Designing a small protein to bind YbeY

How can a small protein hold on to a surface that mixes oily side chains with charged and polar ones? Nonpolar groups gain from being covered, but polar groups give up water when buried and need new partners in return. This site on the endoribonuclease YbeY from Clavibacter sepedonicus poses that problem across a sheet, a helix and nearby loops. The binder has 64 residues.

Target sequence: MSIEINNESAVEVDEPLIQRLATYALDTLHVHPDAELAIVMVDEGAMEQLHVQWMDEPGPTDVLSFPMDELRPGTEDRPTPAGLLGDIVVCPQVAAEQAVTAGHSTMEEILLLTAHGILHLLGFDHAEPDEEREMFGLQRDILIGFAMSERGR

Starting binder sequence: EIRDFKIEITPDKLTVYVDGTRYVFTRAFIFFRRIRKLYDNGLDEEELRLLVERFLRRFRRIRR

Folding the sequences together gives this model.
């Protein structure tokens, strides 16, 4: 398995659950099982440094995606080749704040942000309305499909 | 176009300066681990600089 999760934050998270969501998402998007992904949890200070440095915006944010090989989603017949997807960085403190507003748990928000980050690593964006519809549609389908698959556990 | 580019690499982190802006990557990042491995296997400083520069241009597409 080529998904690594590292918690460099002070917040405890369910790493096995995050791993299962990320695996589900990559499988759904037809990504080669040997493709490499790192998911890193960081505290607000570390995230603020990245957010200021890369996006010139103050304060921490919820998630950042750092693409490497610029892989794209595959199809059932033509999966994405093995390679380096990149890094997803999540701030659990910001996720916790957003989860309150959204009316769901912190872990549900972390899963949402992880799926969001995976889609960005595979080249999806939401700068234009058609892009936004496609990306958020996939994001929602992944989260719903994963939740349904987890009900049988 | 990048005019000033410096790299500091230690066993624990990669620090990159691009036109005075400082970027830090810990061992948790695939980016650092990939760069560290190549550096340890004899990639010289100019080759390392060009590789890191190429990857950093992709990071301008970092998204929330």
């Amino acid at each position: 398995m080529s998904i690594e999760i590292n918690n460099e934050s002070a917040v405890e998270v369910d790493e096995p659950l995050i791993q299962r969501l990320a695996t589900y998402a990559l499988d759904t998007l037809h990504v080669h099982p040997d493709a490499e992904l790192a998911i890193v949890m960081v505290d607000e200070g570390a995230m603020e440094q990245l957010h200021v440095q890369w996006m010139d915006e103050p304060g921490p944010t919820d998630v950042l995606s750092f693409p490497m090989d610029e892989l794209r989603p595959g199809t059932e017949d033509r999966p994405t080749p093995a390679g380096l997807l990149g890094d997803i960085v999540v701030c659990p403190q910001v996720a916790a704040e957003q989860a309150v507003t959204a009316g769901h748990s912190t872990m549900e928000e972390i899963l949402l942000l992880t799926a969001h980050g995976i889609l960005h690593l595979l080249g999806f964006d939401h700068a234009e309305p058609d892009e936004e519809r496609e990306m958020f549609g996939l994001q929602r389908d992944i989260l719903i499909g994963f939740a349904m698959s987890e009900r049988g556990r | 176009e990048i005019r000033d580019f410096k790299i500091e690499i230690t066993p624990d982190k990669l620090t990159v300066y691009v036109d005075g802006t400082r970027y830090v990557f810990t061992r948790a990042f695939i980016f650092f681990r990939r760069i560290r491995k190549l550096y340890d296997n004899g990639l010289d400083e100019e080759e390392l600089r060009l590789l890191v520069e190429r990857f950093l241009r992709r990071f301008r597409r970092i998204r929330r």

Every structure here is computed, and every binding outcome is inferred from those structures rather than measured. Each mutant is made from the best binder so far, called the working design, and compared with it. Changes always refer to binder residues.

1. Binder F31, in the first helix, rests against target M68. Does F31W weaken or strengthen the association? Prediction: it does neither. Tryptophan keeps the M68 contact and adds a backbone hydrogen bond to target D87, while the binder shifts and its F25 leaves target W54. Gains and losses may cancel, and the working design stays.

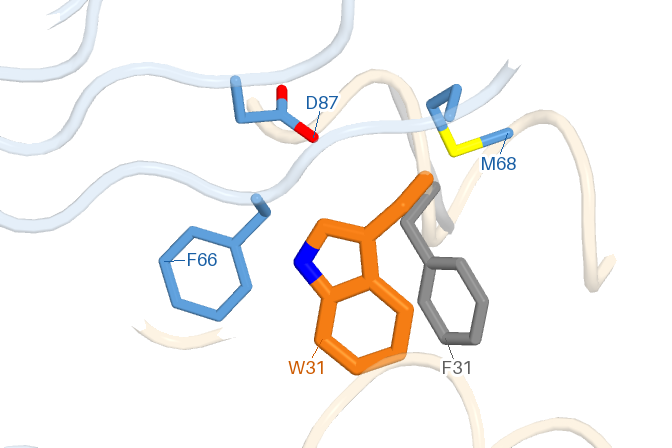
F31W near target F66, M68 and D87, with the old side chain gray, the new one orange and target residues blue. Dashes in these pictures mark polar contacts in a single prediction; the text goes by what most predictions agree on, which may be fewer bonds.

2. Binder loop residue F29 touches target F66, D87 and V89, while I62 in the second helix lies against target W54, L64, S65 and F66. Is F29K/I62P favorable for binding? Prediction: no, unfavorable. The model cannot place this mutant with confidence. Lysine brings charge to a largely oily patch and proline may disrupt the helix, so either could be responsible.

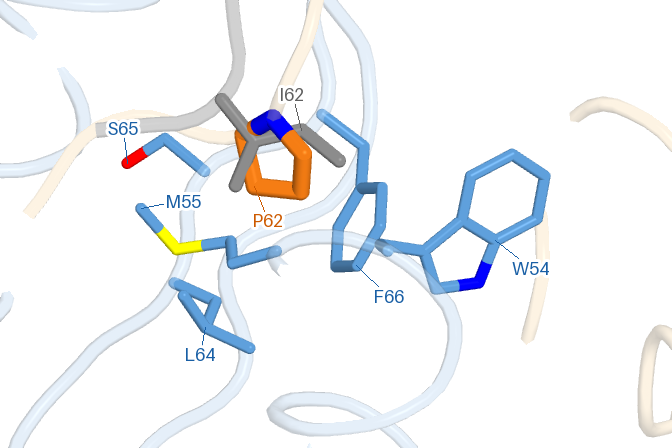
I62P with target W54, M55, L64, S65 and F66.

3. Return to binder F31 and its partner, target M68. Does F31K improve on the working design? Prediction: no, binding declines, and no reliable pose emerges. Since tryptophan is tolerated here, the methionine probably suits a broad nonpolar face better than a flexible, charged chain.

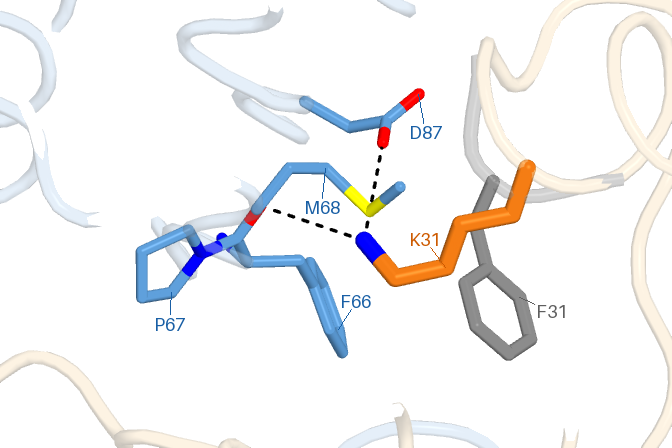
F31K with target F66, P67, M68 and D87.

4. Binder I30, in the first helix, contacts target E36, L37, A38, M68 and L84, and its backbone bonds to target D87. What does I30F do? Prediction: binding is essentially unchanged. In a shifted pose, the ring reaches target E4 and loses M68 but keeps the other contacts. This patch seems to accept a larger hydrophobic group without rewarding it, so I30 stays.

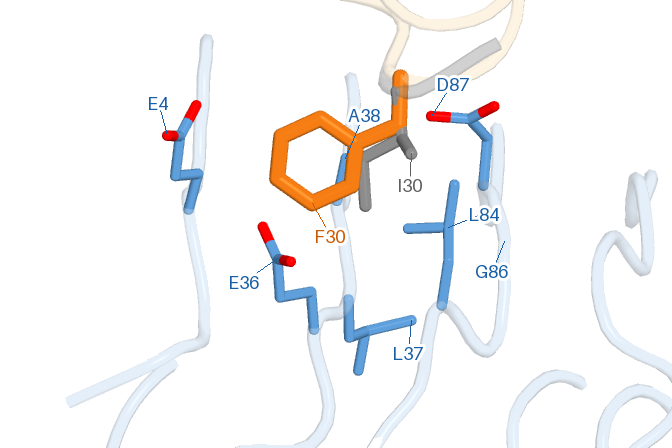
I30F with target E4, E36, L37, A38, L84, G86 and D87.

5. The ring of binder F29 lies against target F66, D87 and V89. Will the target be bound less tightly after F29A? Prediction: yes, less tightly, with the binder's position left uncertain. This change stands alone, so it shows that the side chain matters. A methyl group presumably cannot fill the space the ring occupies.

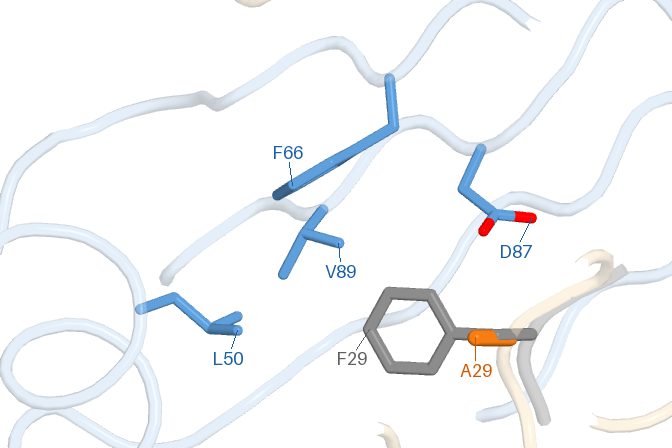
F29A with target L50, F66, D87 and V89.

6. On the binder's third strand, the R22 backbone bonds to target Q53, and F25 touches target W54. Does R22E/F25D enhance binding? Prediction: no, it reduces binding, and no convincing complex forms. Aspartate is a poor substitute for a ring beside tryptophan, and both changes add negative charge facing an acidic protein. Their effects cannot be separated.

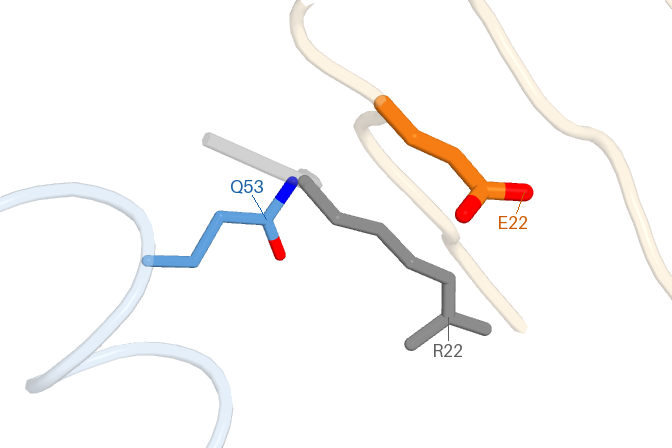
R22E with target Q53.

7. Binder V24, on the same strand, only grazes target Q53. Does V24A weaken or strengthen the association? Prediction: neither. Alanine makes the same glancing contact, and elsewhere binder I62 slips off target L64. The valine probably contributes little at the interface, and the working design is unchanged.

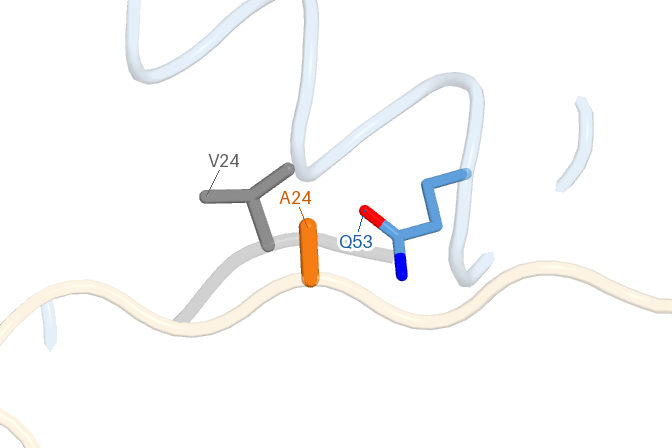
V24A with target Q53.

8. Binder F25 meets target W54, and binder F29 meets target F66, D87 and V89. Is F25Y/F29G a favorable pair of changes? Prediction: no, unfavorable, with no dependable pose. Given the alanine result, removing the ring at 29 could be enough to explain this. The pair tells us little about tyrosine at 25.

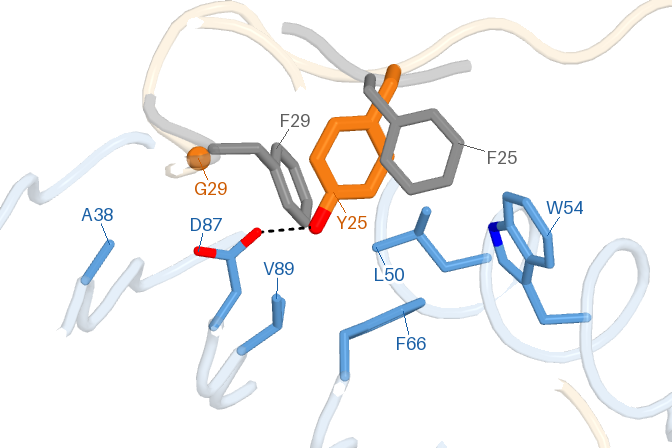
F25Y/F29G with target A38, L50, W54, F66, D87 and V89.

9. Binder loop residue A28 touches target N6 and V40. Terminal R64 forms a salt bridge with target D62 and hydrogen bonds with target T61, Q98, H116, H120 and H126. Does A28H/R64K improve binding? Prediction: no, it is on a par. Histidine hydrogen-bonds to target N6, while lysine pairs with target E57 and bonds to H51. The flexible end appears to trade one set of polar partners for another, and neither change is kept.

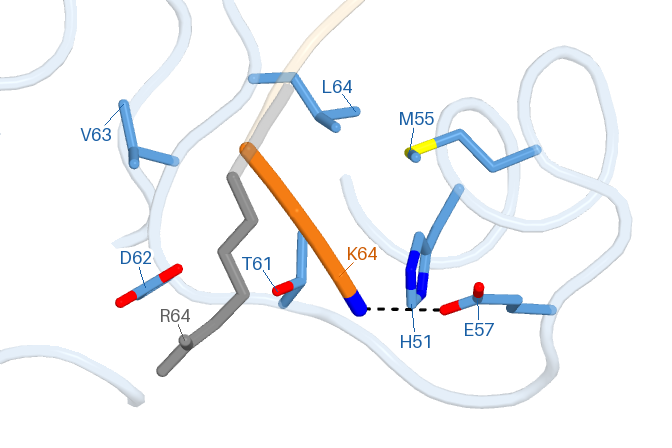
R64K with target H51, M55, E57, T61, D62, V63 and L64.

10. Binder V24 brushes target Q53, and binder F31 leans on target M68. How does V24P/F31H fare? Prediction: binding is impaired, and the pose becomes unreliable. Proline removes a backbone hydrogen bond donor and may distort the strand, while histidine is smaller and more polar than phenylalanine. Either or both may be costly.

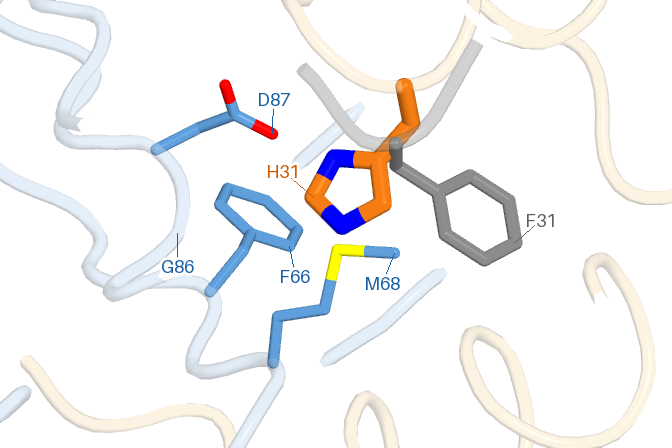
F31H with target F66, M68, G86 and D87.

11. Binder R22 reaches target Q53 through its backbone, and F59 in the second helix contacts target W54 and F66. Will binding be looser after R22K/F59L? Prediction: no, about equally tight. Lysine retains the backbone bond, and leucine touches the same target rings. Preserving charge at 22 and hydrophobic bulk at 59 seems sufficient, but gives no reason to replace the working design.

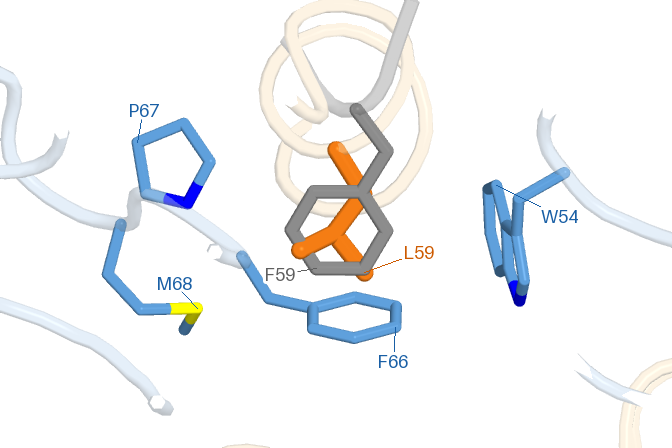
F59L with target W54, F66, P67 and M68.

12. Binder R33, in the first helix, forms a salt bridge with target E4. Does R33L enhance binding? Prediction: no, it reduces binding, and the model finds no trustworthy arrangement. Leucine cannot pair with glutamate, so this charge pair probably helps hold the binder against the target's sheet.

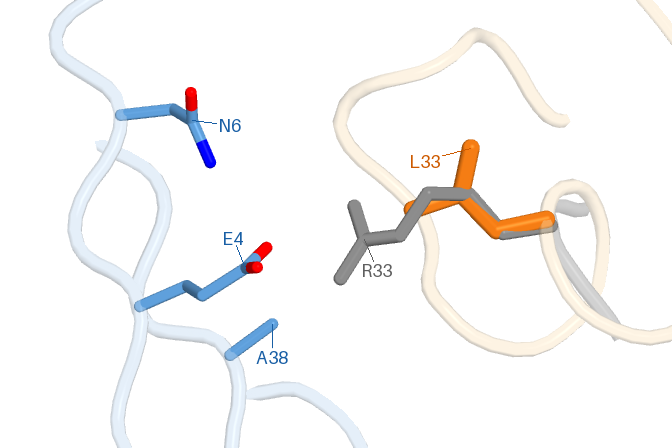
R33L, laid onto the earlier design's pose, with target E4, N6 and A38.

13. Binder F25 touches target W54. In the binder's tail, R63 shares a backbone bond with target S65, contacts target H120 and forms a salt bridge with target D125. Does F25R/R63H weaken or strengthen the association? Prediction: it weakens it, leaving the pose in doubt. A charge at 25 may be unwelcome, as in the aspartate mutant, but both results involve a second change.

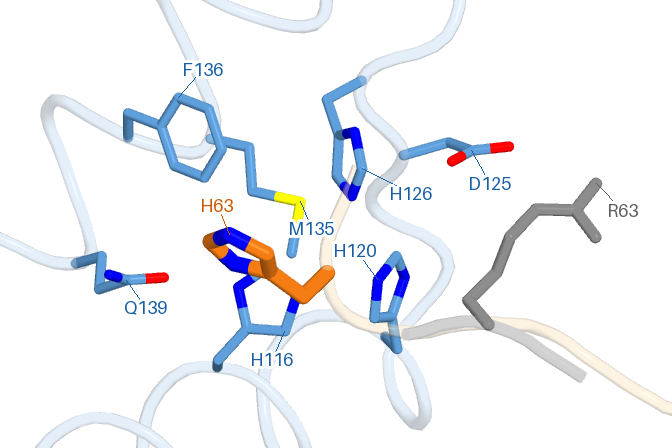
R63H, laid onto the earlier design's pose, with target H116, H120, D125, H126, M135, F136 and Q139.

14. Binder F29 still contacts target F66, D87 and V89, and binder R63 still engages target S65, H120 and D125. Is F29Y/R63H favorable? Prediction: yes, favorable. The binder repositions: Y29 lies on target V40 and D87, and the H63 backbone bonds to target H116 and H126. Binder Y23 moves from target Q53 and W54 to A46 and L50. Tyrosine keeps the ring while adding a polar tip, which may suit this mixed surface, though neither change can be credited alone. This mutant becomes the working design.

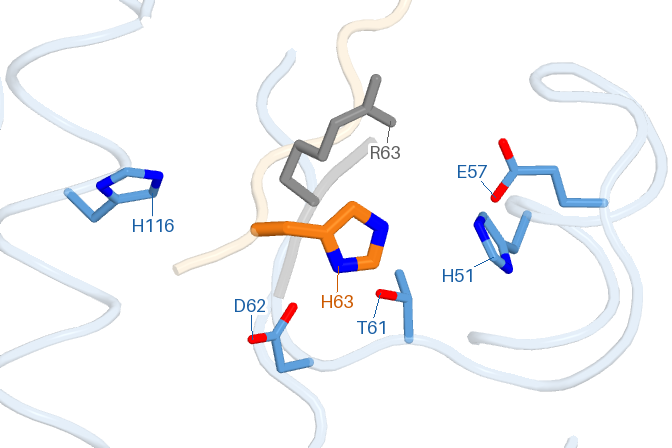
R63H, with the old binder laid onto the new pose, beside target H51, E57, T61, D62 and H116.

15. In the new pose, binder R64 forms a salt bridge with target E109 and touches target L112. Does R64V improve on the working design? Prediction: no, binding is on a par. Valine nestles against target L112, L113 and H116. With lysine also tolerated earlier, the terminal side chain appears to matter little, and R64 stays.

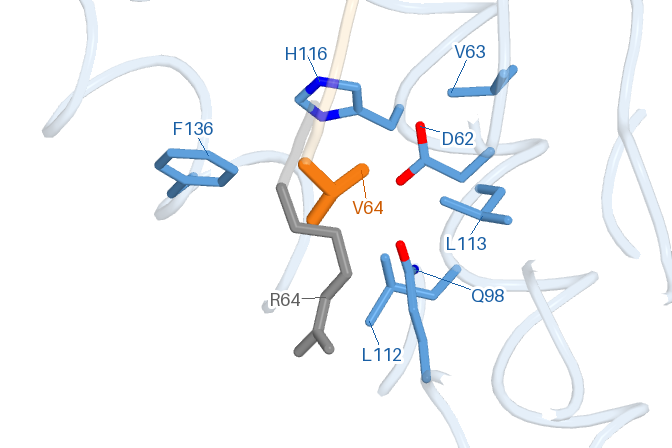
R64V with target D62, V63, Q98, L112, L113, H116 and F136.

16. Binder I30 now contacts target E36, L37, A38, L84 and G86, with its backbone bonded to D87. Binder R57, in the second helix, touches target W54. What does I30Q/R57Y do? Prediction: binding is impaired. Glutamine hydrogen-bonds to target E36 but loses L37 and L84, and Y57 finds no lasting partner. The new bond may not repay the lost nonpolar packing, although either change could account for the decline.

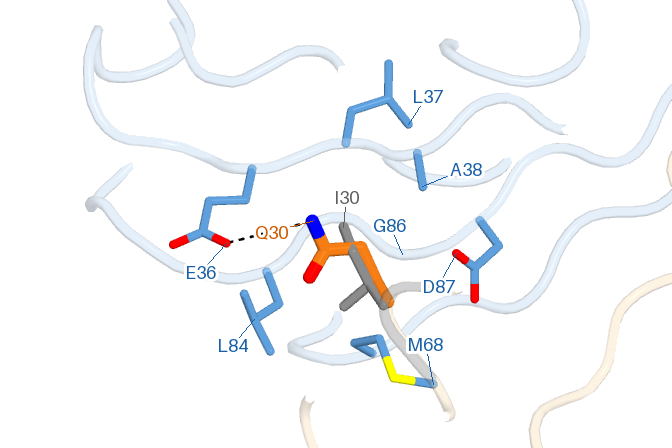
I30Q with target E36, L37, A38, M68, L84, G86 and D87.

17. Binder F25 now rests on target L50. Will the target be bound less tightly after F25Y? Prediction: no, far more tightly. Tyrosine keeps the L50 contact and adds a hydrogen bond to target W54. Elsewhere, the binder's V16 backbone bonds to target Q53, its T21 meets target V52, and its I30 regains target M68. The hydroxyl probably supplies a polar partner without sacrificing packing. This change also appeared in mutant 8, where losing the ring at 29 or starting from a different pose may have hidden its value. It is carried forward.

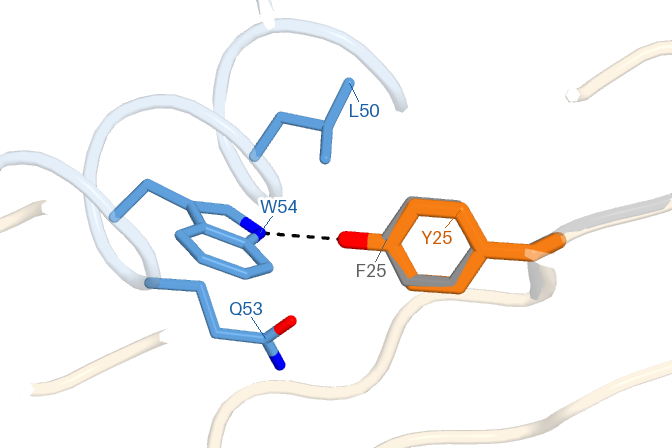
F25Y with target L50, Q53 and W54.

The best design overall is F25Y/F29Y/R63H. It is predicted to bind far better than the starting binder, with a confidently modelled interface.

Final binder sequence: EIRDFKIEITPDKLTVYVDGTRYVYTRAYIFFRRIRKLYDNGLDEEELRLLVERFLRRFRRIHR

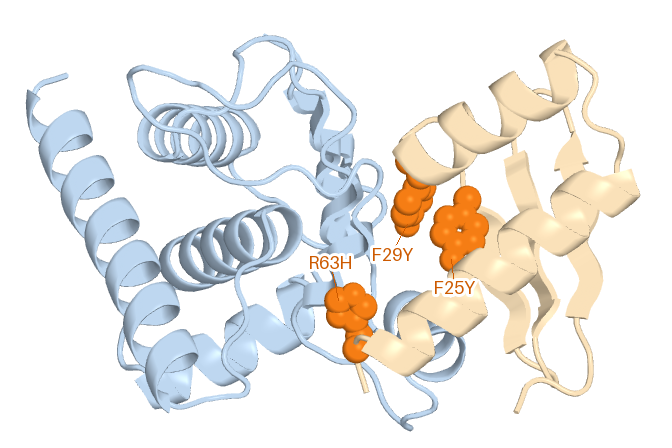
The final complex, with the target pale blue, the binder pale orange and side chains that differ from the start as orange spheres.

So what does this target want? The predictions favor a binder that covers both its sheet and the helix carrying W54. On the sheet side, they favor an aromatic ring at binder position 29, hydrophobic bulk at 30, a large aromatic at 31 beside target M68, and arginine at 33 opposite target E4. The backbone at 30 and 31 bonds to target D87 in the final model.

On the helix side, they favor tyrosine at binder position 25, packed on target L50 and bonded to target W54. Binder Y23 covers target A46 and L50, while hydrophobic F55, L56 and F59 gather around target W54. Leucine was tolerated at 59 in the earlier pose, and positions 24 and 64 look permissive.

The predictions argue against shrinking 29, putting lysine at 31 or removing the charge at 33. Less certainly, because these came in paired changes, they disfavor charge at 25 or 29, a polar side chain at 30, and proline in the binding strand or helix.